Engineer: The target is dTDP-4-dehydrorhamnose reductase: MVKCLVLQAEHCLNLALRDTAAQRSDIAYVSAPEAVDVEVLASIKPEVVIVPPLADPGRCEPAVVYAHANRVEALLEACQTLRIPLVWCVSDAVYEDGAEGPIDEAVVPRPRDTAMRRLVAVGEGVRRYPQHLILRLGPLFGSEGDDAWLSDLVTALMHGETVRAPQDLVLCPTSVTAVARALTGMLLQLASGAGAWGTYHLCGTEPVSVFTFCSVVRTQLETRLEGVGVSMTLGELQALNQHHDTPLRRVLDCRRLLDVFGIHQKSWRVELGLMLDAWCQQNFPDREEADNGSPGTSRGETARA

The starting minibinder is: SWFEPSPASEELKAKFARNMGKMNYKHTQGKVSDAFYISHAAKIKKRSGLTDEELIKAIKTVYEEMKNQ

Structure prediction before any mutation:
């Protein structure tokens, strides 16, 4: 049993990791308490510590970015003292200016933002610890938890709110469920003695503008809500131009993950559909009393609380 | 957030009130879980600034419309 301690109990990746392992006997994820130091780690005795990403460090208040970086640095010191492997998930926003082509793990992030430079500097410290894993992620989407921007998008659409999204920011939307499964597979291989600690990139397979991603979500949500009898007039979309007609492209090259771990990227379109199916099933159940075996009288007898 | 919210307006507030009313009706028909309904109602109220009185009015109006279909 690989016992993993995961920071930020309400983070979408924390939730996705726990869900991924819910029926497994070979790995378990436990949410960390609010404060984690050497004494807490010595008491829990985890086999690995996992830090979820700060979702959009370039748009966070600098103090939030510094606090996150300082927490990781302190955690690294505690992990080194106790010889516990450390996993740090990092947003691809550290590649502030993007690139024309896919960005592999050999490209050093060079953000101009001072707080992001601090984040990158702590990352270089993490890379010096032999039992580290840095997983750089495309922008996460998930239906539950903090930093799950799909949840916010779905909520806005269902309100009827106009959603304003950039058409000149191209990135690879990345399923939080796919990341949880990939990381689980990596950790099980590492626990079996694979000498593959290091830095890896992971994102969904298809680059799209943020506007296009929102458009696909709107269409897939509409279809599914109709299918479960909860059809709504969804919000409209409006394109924004944030990068002055020179599109910013931030696309990770994920070949190393495939070459070392045999883990394939997933289609974000397929993952979105699966996620919305599960989300609809959870939130919009087809109640038996609407379709029960007493057709002449059944609908009025349903007791619900 | 990867997208920007709409500017506040009375038109947007009215859309939120009607959507809340439709969600309430679907909930009374057993189509929407209690957990989702409670969460959705709280988010609409926070985002829209609707008062309880405005929400109740929208719910009553939409319930009569949907019932008469």
């Amino acid at each position: 049993m690989v016992k993993c301690l995961v920071l930020q109990a309400e983070h979408c990746l924390n939730l996705a990791l726990r869900d991924t392992a819910a029926q497994r006997s070979d790995i378990a994820y436990v949410s960390a308490p609010e404060a984690v130091d050497v004494e807490v780690l010595a008491s829990i005795k985890p086999e690995v510590v996992i830090v979820p990403p700060l979702a959009d460090p370039g748009r966070c208040e600098p103090a939030v970015v510094y606090a996150h970086a300082n927490r990781v640095e302190a955690l690294l010191e505690a992990c080194q003292t106790l010889r516990i492997p450390l996993v740090w998930c990092v947003s691809d926003a550290v590649y502030e200016d993007g690139a024309e082509g896919p960005i592999d793990e050999a490209v050093v992030p060079r953000p101009r933002d001072t707080a992001m430079r601090r984040l990158v500097a702590v990352g270089e410290g993490v890379r010096r610890y032999p039992q580290h894993l840095i997983l750089r992620l495309g922008p996460l989407f998930g239906s539950e938890g903090d930093d799950a921007w799909l949840s916010d998008l779905v909520t806005a659409l269902m309100h009827g709110e106009t959603v304003r999204a950039p058409q000149d920011l191209v990135l690879c939307p990345t399923s939080v469920t796919a990341v949880a499964r990939a990381l689980t597979g990596m950790l099980l291989q590492l626990a079996s003695g694979a000498g593959a600690w290091g830095t890896y990139h992971l994102c969904g397979t298809e680059p799209v503008s943020v506007f296009t991603f929102c458009s696909v979500v709107r269409t897939q949500l509409e279809t599914r809500l109709e299918g479960v009898g909860v059809s709504m007039t969804l919000g409209e979309l409006q394109a924004l131009n944030q990068h002055h007609d020179t599109p910013l492209r931030r696309v990770l090259d994920c070949r190393r993950l495939l070459d070392v771990f045999g883990i394939h990227q997933k289609s974000w379109r397929v993952e979105l559909g699966l996620m919305l199916d599960a989300w609809c099933q959870q939130n919009f159940p087809d109640r038996e009393e609407a379709d029960n075996g007493s057709p002449g009288t059944s609908r009025g007898e349903t007791a619900r609380a | 957030s990867w997208f920007e919210p709409s500017p506040a307006s009375e038109e947007l507030k009215a859309k939120f009130a009607r959507n809340m009313g439709k969600m309430n009706y679907k909930h009374t028909q057993g189509k929407v879980s209690d957990a989702f309904y409670i969460s959705h109602a709280a988010k609409i109220k926070k985002r829209s600034g609707l008062t309880d009185e405005e929400l109740i009015k929208a719910i009553k109006t939409v319930y009569e419309e949907m019932k008469n279909q």

Analyst: All structures and binding effects here are computed predictions, not measurements.

Engineer: Binder loop residue F3 rests against target D152, L153, A156, V163 and A165. K26, in binder helix 1, touches target V230 and hydrogen-bonds to the G229 backbone. What would you expect from F3S+K26Y?

Analyst: Much stronger binding is predicted, making this the running best. S3 hydrogen-bonds to target W149, while Y26 lies against target V230 and S231 and bonds to the latter's backbone. The ring may cover that loop better than lysine, though neither substitution is isolated.

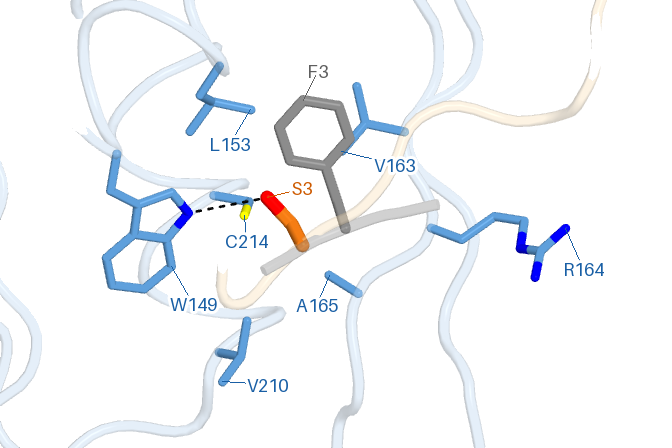
F3S near target W149 and L153, with the old side chain gray, the new one orange and target residues blue. The close-ups each come from a single predicted structure, whose polar contacts are dashed; only those that persist from model to model count as bonds in the text.

Engineer: K22, in binder helix 1, touches target M232 and hydrogen-bonds to T233. Is K22L expected to bind less well than the running best?

Analyst: No, comparable binding is expected, and K22 stays. Leucine still touches M232, so the lost hydrogen bond seems dispensable.

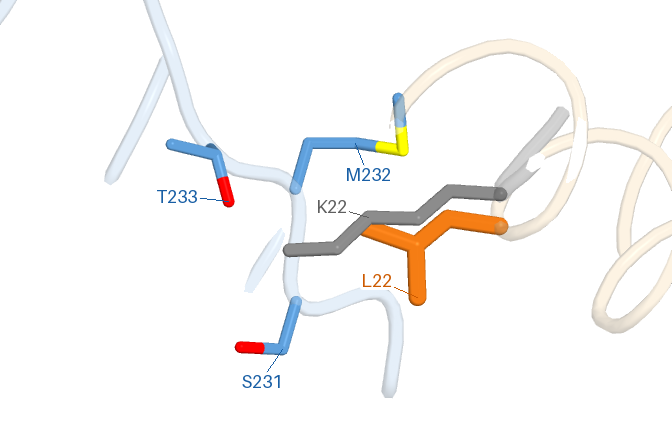
K22L beside target M232 and T233.

Engineer: Binder loop residue E4 forms salt bridges with target R59 and R164 and pairs with the R164 backbone. On the binder's helices, F16 touches target H159 and E161, and R47 salt-bridges E161. Does predicted binding rise after E4P+F16I+R47Q?

Analyst: No, it is predicted to fall. P4 has no lasting contact, I16 only grazes the target, and Q47 hydrogen-bonds to H159. Proline lacks the amide hydrogen for backbone pairing and the salt bridges disappear, so several losses may contribute.

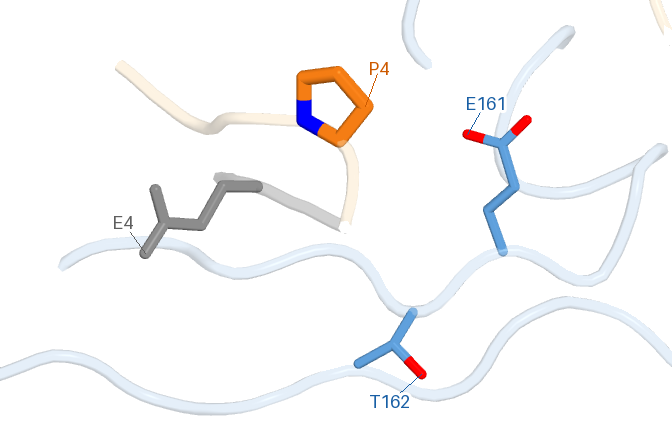
E4P with target E161 and T162, the old binder overlaid on the new pose.

Engineer: Binder Y26 contacts target V230 and S231, while F36, in binder helix 2, meets target W279, N283 and F284. What should Y26N+F36N do?

Analyst: It is expected to weaken binding greatly. No reliable bound arrangement emerges. Small, polar asparagines presumably cannot replace two rings on largely nonpolar surfaces.

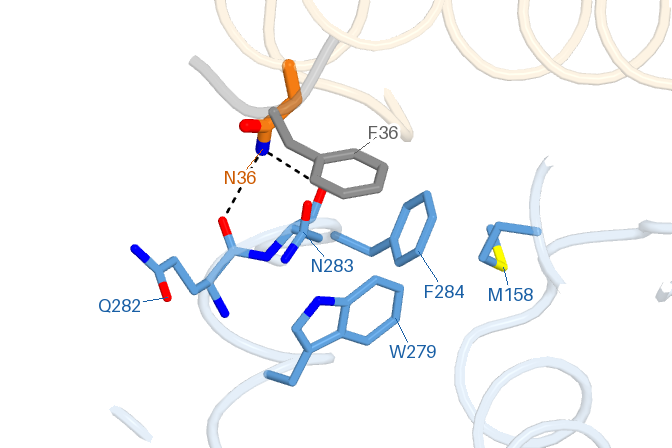
F36N near target W279, N283 and F284.

Engineer: H40, in binder helix 2, touches target M158; binder F16 and R47 both meet target E161. Is weaker binding predicted for F16Y+H40N+R47L?

Analyst: Yes, far weaker binding is predicted. Y16 keeps the old contacts and N40 hydrogen-bonds to target H159, but L47 hardly reaches the target. Losing the salt bridge and the packing against M158 could both matter.

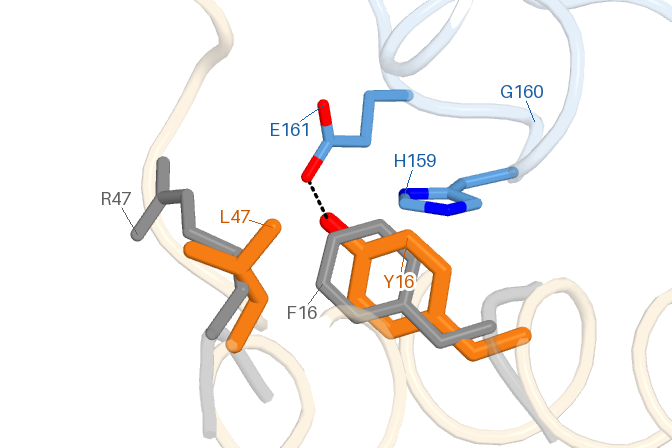
F16Y+R47L around target H159 and E161.

Engineer: Does computed binding rise with F36S alone, replacing the binder ring against target W279, N283 and F284?

Analyst: No, predicted binding falls sharply. S36 touches and hydrogen-bonds to N283 but loses both aromatic partners. A polar bond apparently cannot make up for that hydrophobic packing.

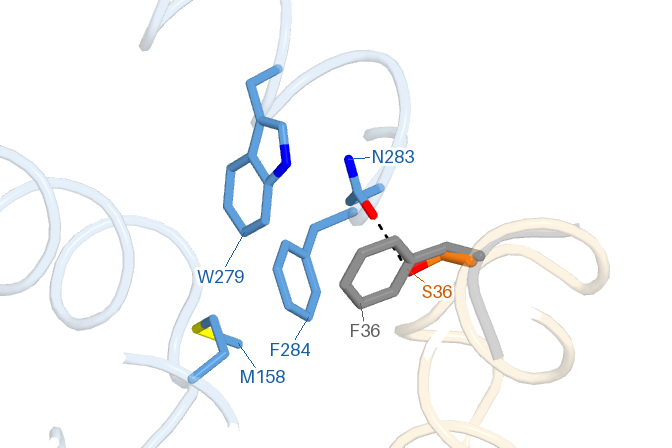
F36S facing target W279, N283 and F284.

Engineer: Binder S6 pairs backbones with target T162. N19, in binder helix 1, hydrogen-bonds to the backbones of target H159 and T233, and binder F36 covers the aromatic patch. What do you expect of S6D+N19I+F36E?

Analyst: Much weaker binding is predicted. The binder cannot be placed with confidence. Isoleucine cannot make asparagine's side-chain bonds, and glutamate brings charge to a hydrophobic patch, but their shares are unresolved.

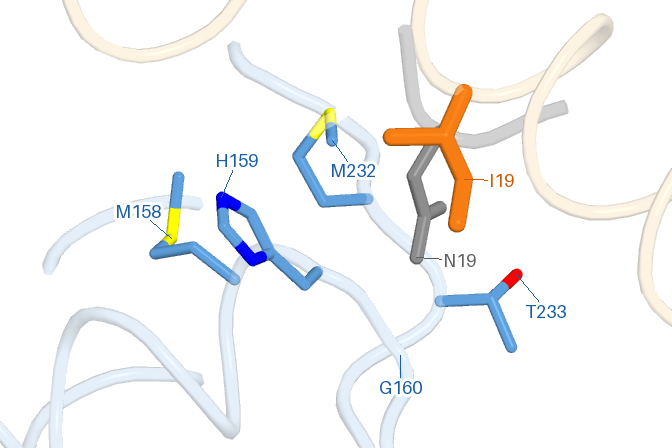
N19I near target H159, M232 and T233.

Engineer: K15, in binder helix 1, only brushes target H159 and G160. Is K15G predicted to bind less well?

Analyst: No, better binding is expected, and it becomes the running best. G15 makes no persistent contact. Binder K31 gains contact with target V230, while binder N19 and K22 lose bonds to target T233. These contacts do not explain the gain.

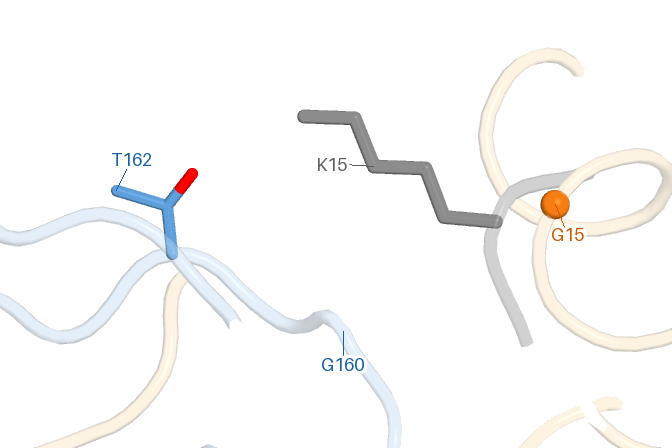
K15G near target G160 and T162.

Engineer: Binder loop residue W2 sits against target D56, P139, W149 and V210, and binder F16 against target H159 and E161. Does modelled binding rise after W2Y+F16Y?

Analyst: No, it stays flat in the prediction, so neither is kept. Y2 retains those partners and adds target L171; Y16 hydrogen-bonds to E161 but leaves H159. Both sites may tolerate another ring here, or the effects may cancel.

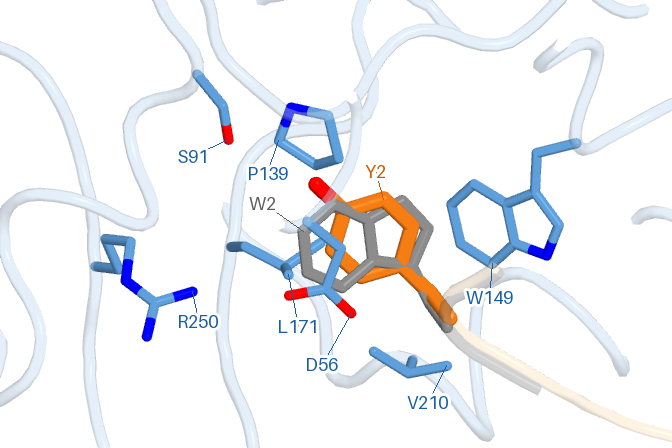
W2Y among target P139, W149, L171 and V210.

Engineer: I44, in binder helix 2, touches target H159, as does binder F16. What would F16M+I44L do?

Analyst: It is predicted to strengthen binding, and both substitutions carry forward. M16 keeps the ring's partners, L44 adds a backbone hydrogen bond to H159, and binder N19 regains target M232 and T233. The reshaped nonpolar pair may let the helices settle better around H159.

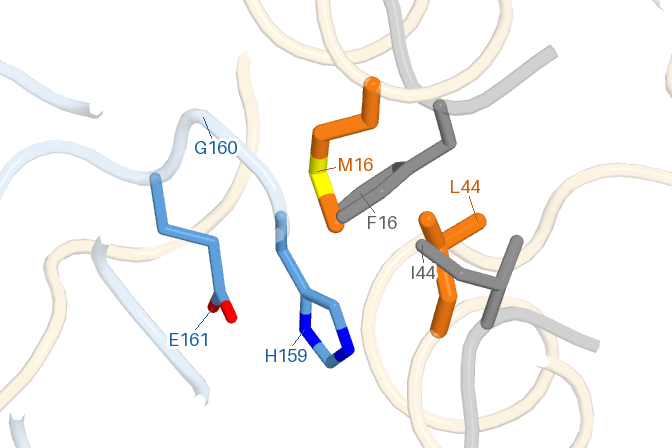
F16M+I44L around target H159 and E161.

Engineer: Binder S3 hydrogen-bonds to target W149, binder S6 to target T162 and R164, and binder H40 touches target M158 and H159. Would S3F+S6A+H40F be expected to bind less well?

Analyst: No, better binding is predicted, giving a new running best. F3 nestles among target W149, D152, L153, V163 and A165. A6 preserves the backbone pairing, and F40 keeps histidine's partners while adding a backbone bond to H159. Extra hydrophobic burial plausibly helps, suggesting that the first mutant gained despite F3S, though no substitution earns sole credit.

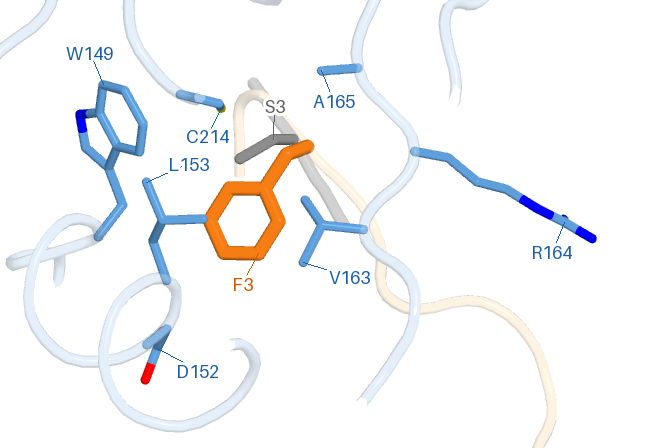
S3F among target W149, L153, V163 and A165.

Engineer: Binder loop residue S9 has no stable contact, binder Y26 lies on target V230 and S231, and binder L44 touches target H159. Does predicted binding rise after S9T+Y26K+L44I?

Analyst: No, computed binding drops steeply, and the binder shifts. T9 remains uninvolved and I44 still touches H159. K26 meets target V230 and F284 but loses S231. The missing tyrosine is a likely cause, although the other substitutions may contribute.

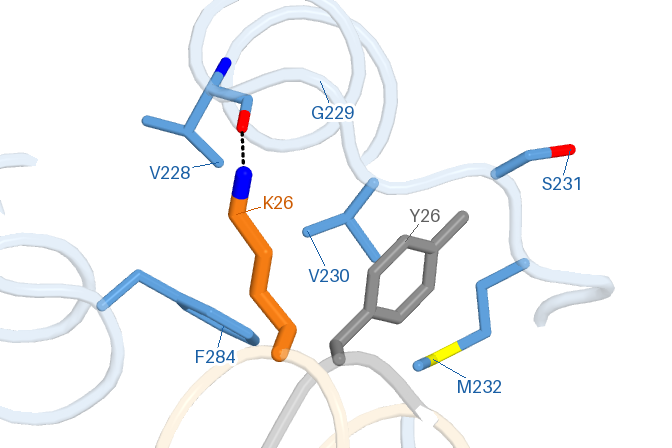
Y26K near target V230, S231 and F284.

Engineer: What would you expect from Y26I+R47N, which replaces the binder side chains bonded to target S231 and E161?

Analyst: A large loss of binding is predicted. There is no dependable pose to inspect. Isoleucine lacks tyrosine's ring and hydroxyl, and asparagine lacks arginine's reach and charge, so both attachments may fail.

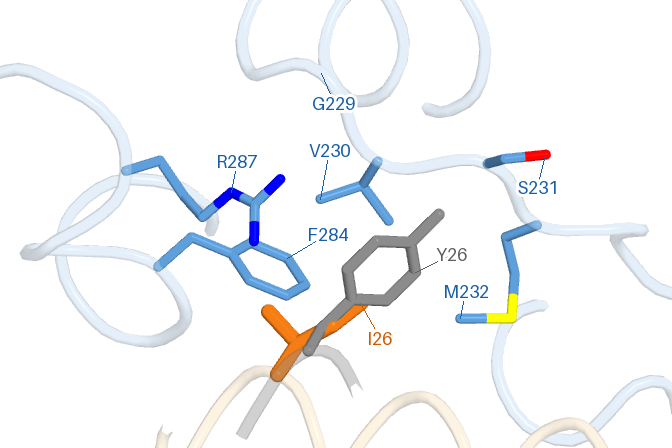
Y26I beside target V230 and S231.

Engineer: Binder E4 now holds target R164 through backbone pairing, packing and a salt bridge. Is E4D predicted to bind less well?

Analyst: No, similar binding is expected, and E4 stays. D4 forms its salt bridge with target R59 instead and keeps the backbone bond, which may matter more than the choice of charged partner.

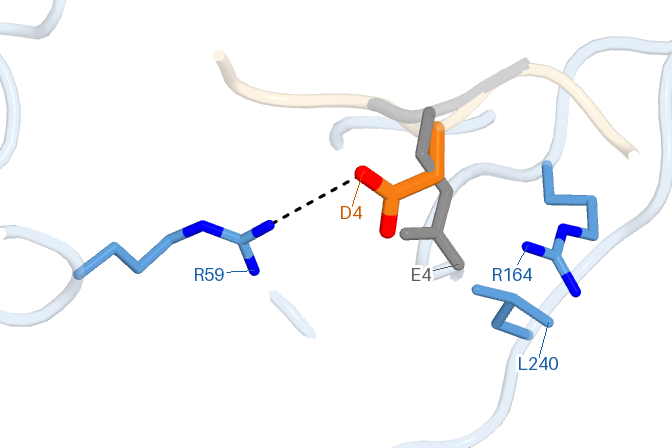
E4D near target R59 and R164.

Engineer: Binder S1 skims target D56 and R59, while binder E4 holds target R164. Does computed binding rise after S1N+E4W?

Analyst: No, modelled binding is about level, so the running best stands. N1 makes a backbone hydrogen bond to R59. W4 lies against target R59, P166 and L240, still pairing with the R164 backbone. New contacts may offset the lost salt bridge.

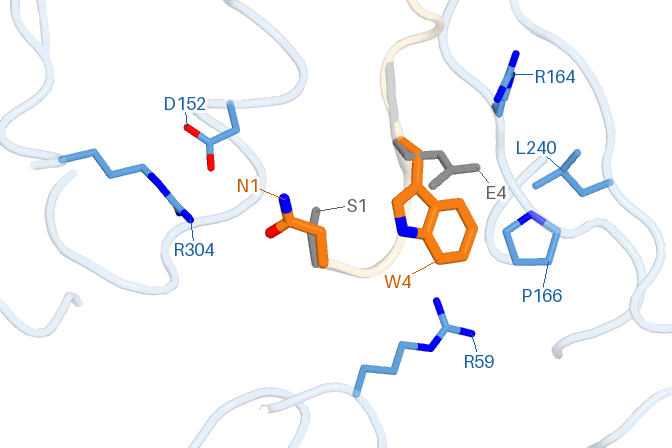
S1N+E4W near target R59, R164, P166 and L240.

Engineer: Binder A6 touches target T162 and R164, and binder M16 touches target H159 and E161. What should A6W+M16Y do?

Analyst: It is expected to weaken binding. Both residues keep their partners, and Y16 even adds a hydrogen bond to E161, so the contacts leave the loss unexplained. The added bulk might fit poorly.

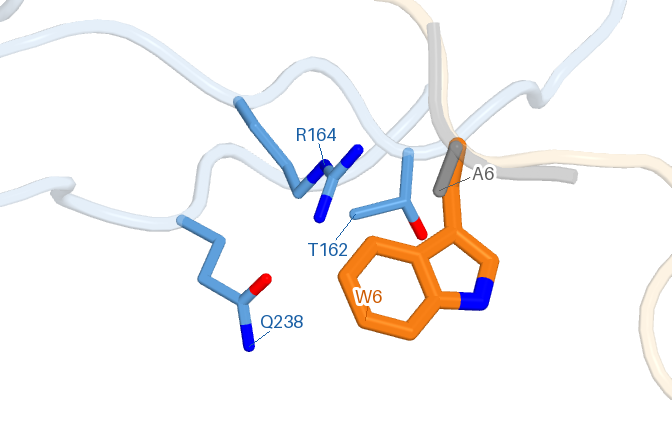
A6W beside target T162 and R164.

Engineer: Which design comes out best overall?

Analyst: The one carrying S6A+K15G+F16M+K26Y+H40F+I44L, with a confidently modelled interface and far better predicted binding than the start: SWFEPAPASEELKAGMARNMGKMNYYHTQGKVSDAFYISFAAKLKKRSGLTDEELIKAIKTVYEEMKNQ

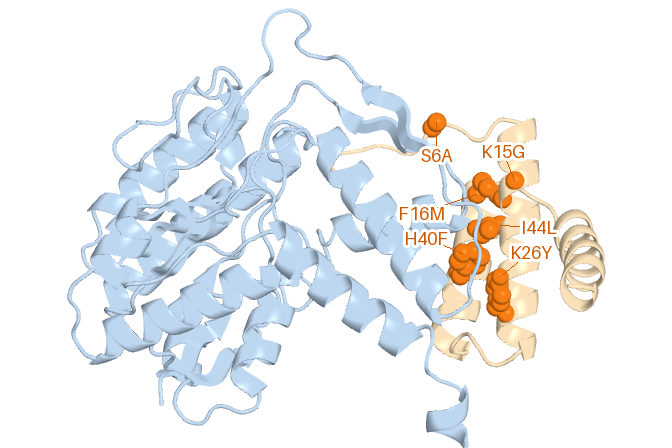
The final complex, with the target pale blue, the binder pale orange and side chains that differ from the start as orange spheres.

Engineer: What does this target want from a binder?

Analyst: The predictions favor aromatic anchors, most clearly binder F36 against target W279 and F284. Combined substitutions also support binder Y26 on target V230 and S231, binder F3 near target L153 and V163, and binder F40 on target M158. Binder position 2 appears to accept tryptophan or tyrosine.

Around target H159 and E161, they favor the binder's nonpolar M16 and L44, hydrogen-bonding N19 and positively charged R47, with glycine over lysine at 15. Binder positions 4 and 6 pair with the target's backbone; 4 accepts varied side chains, while 6 may be best kept small.

They argue against a small polar residue at binder position 36, and against combinations that put a charge there, place proline at 4, or give up Y26 or R47.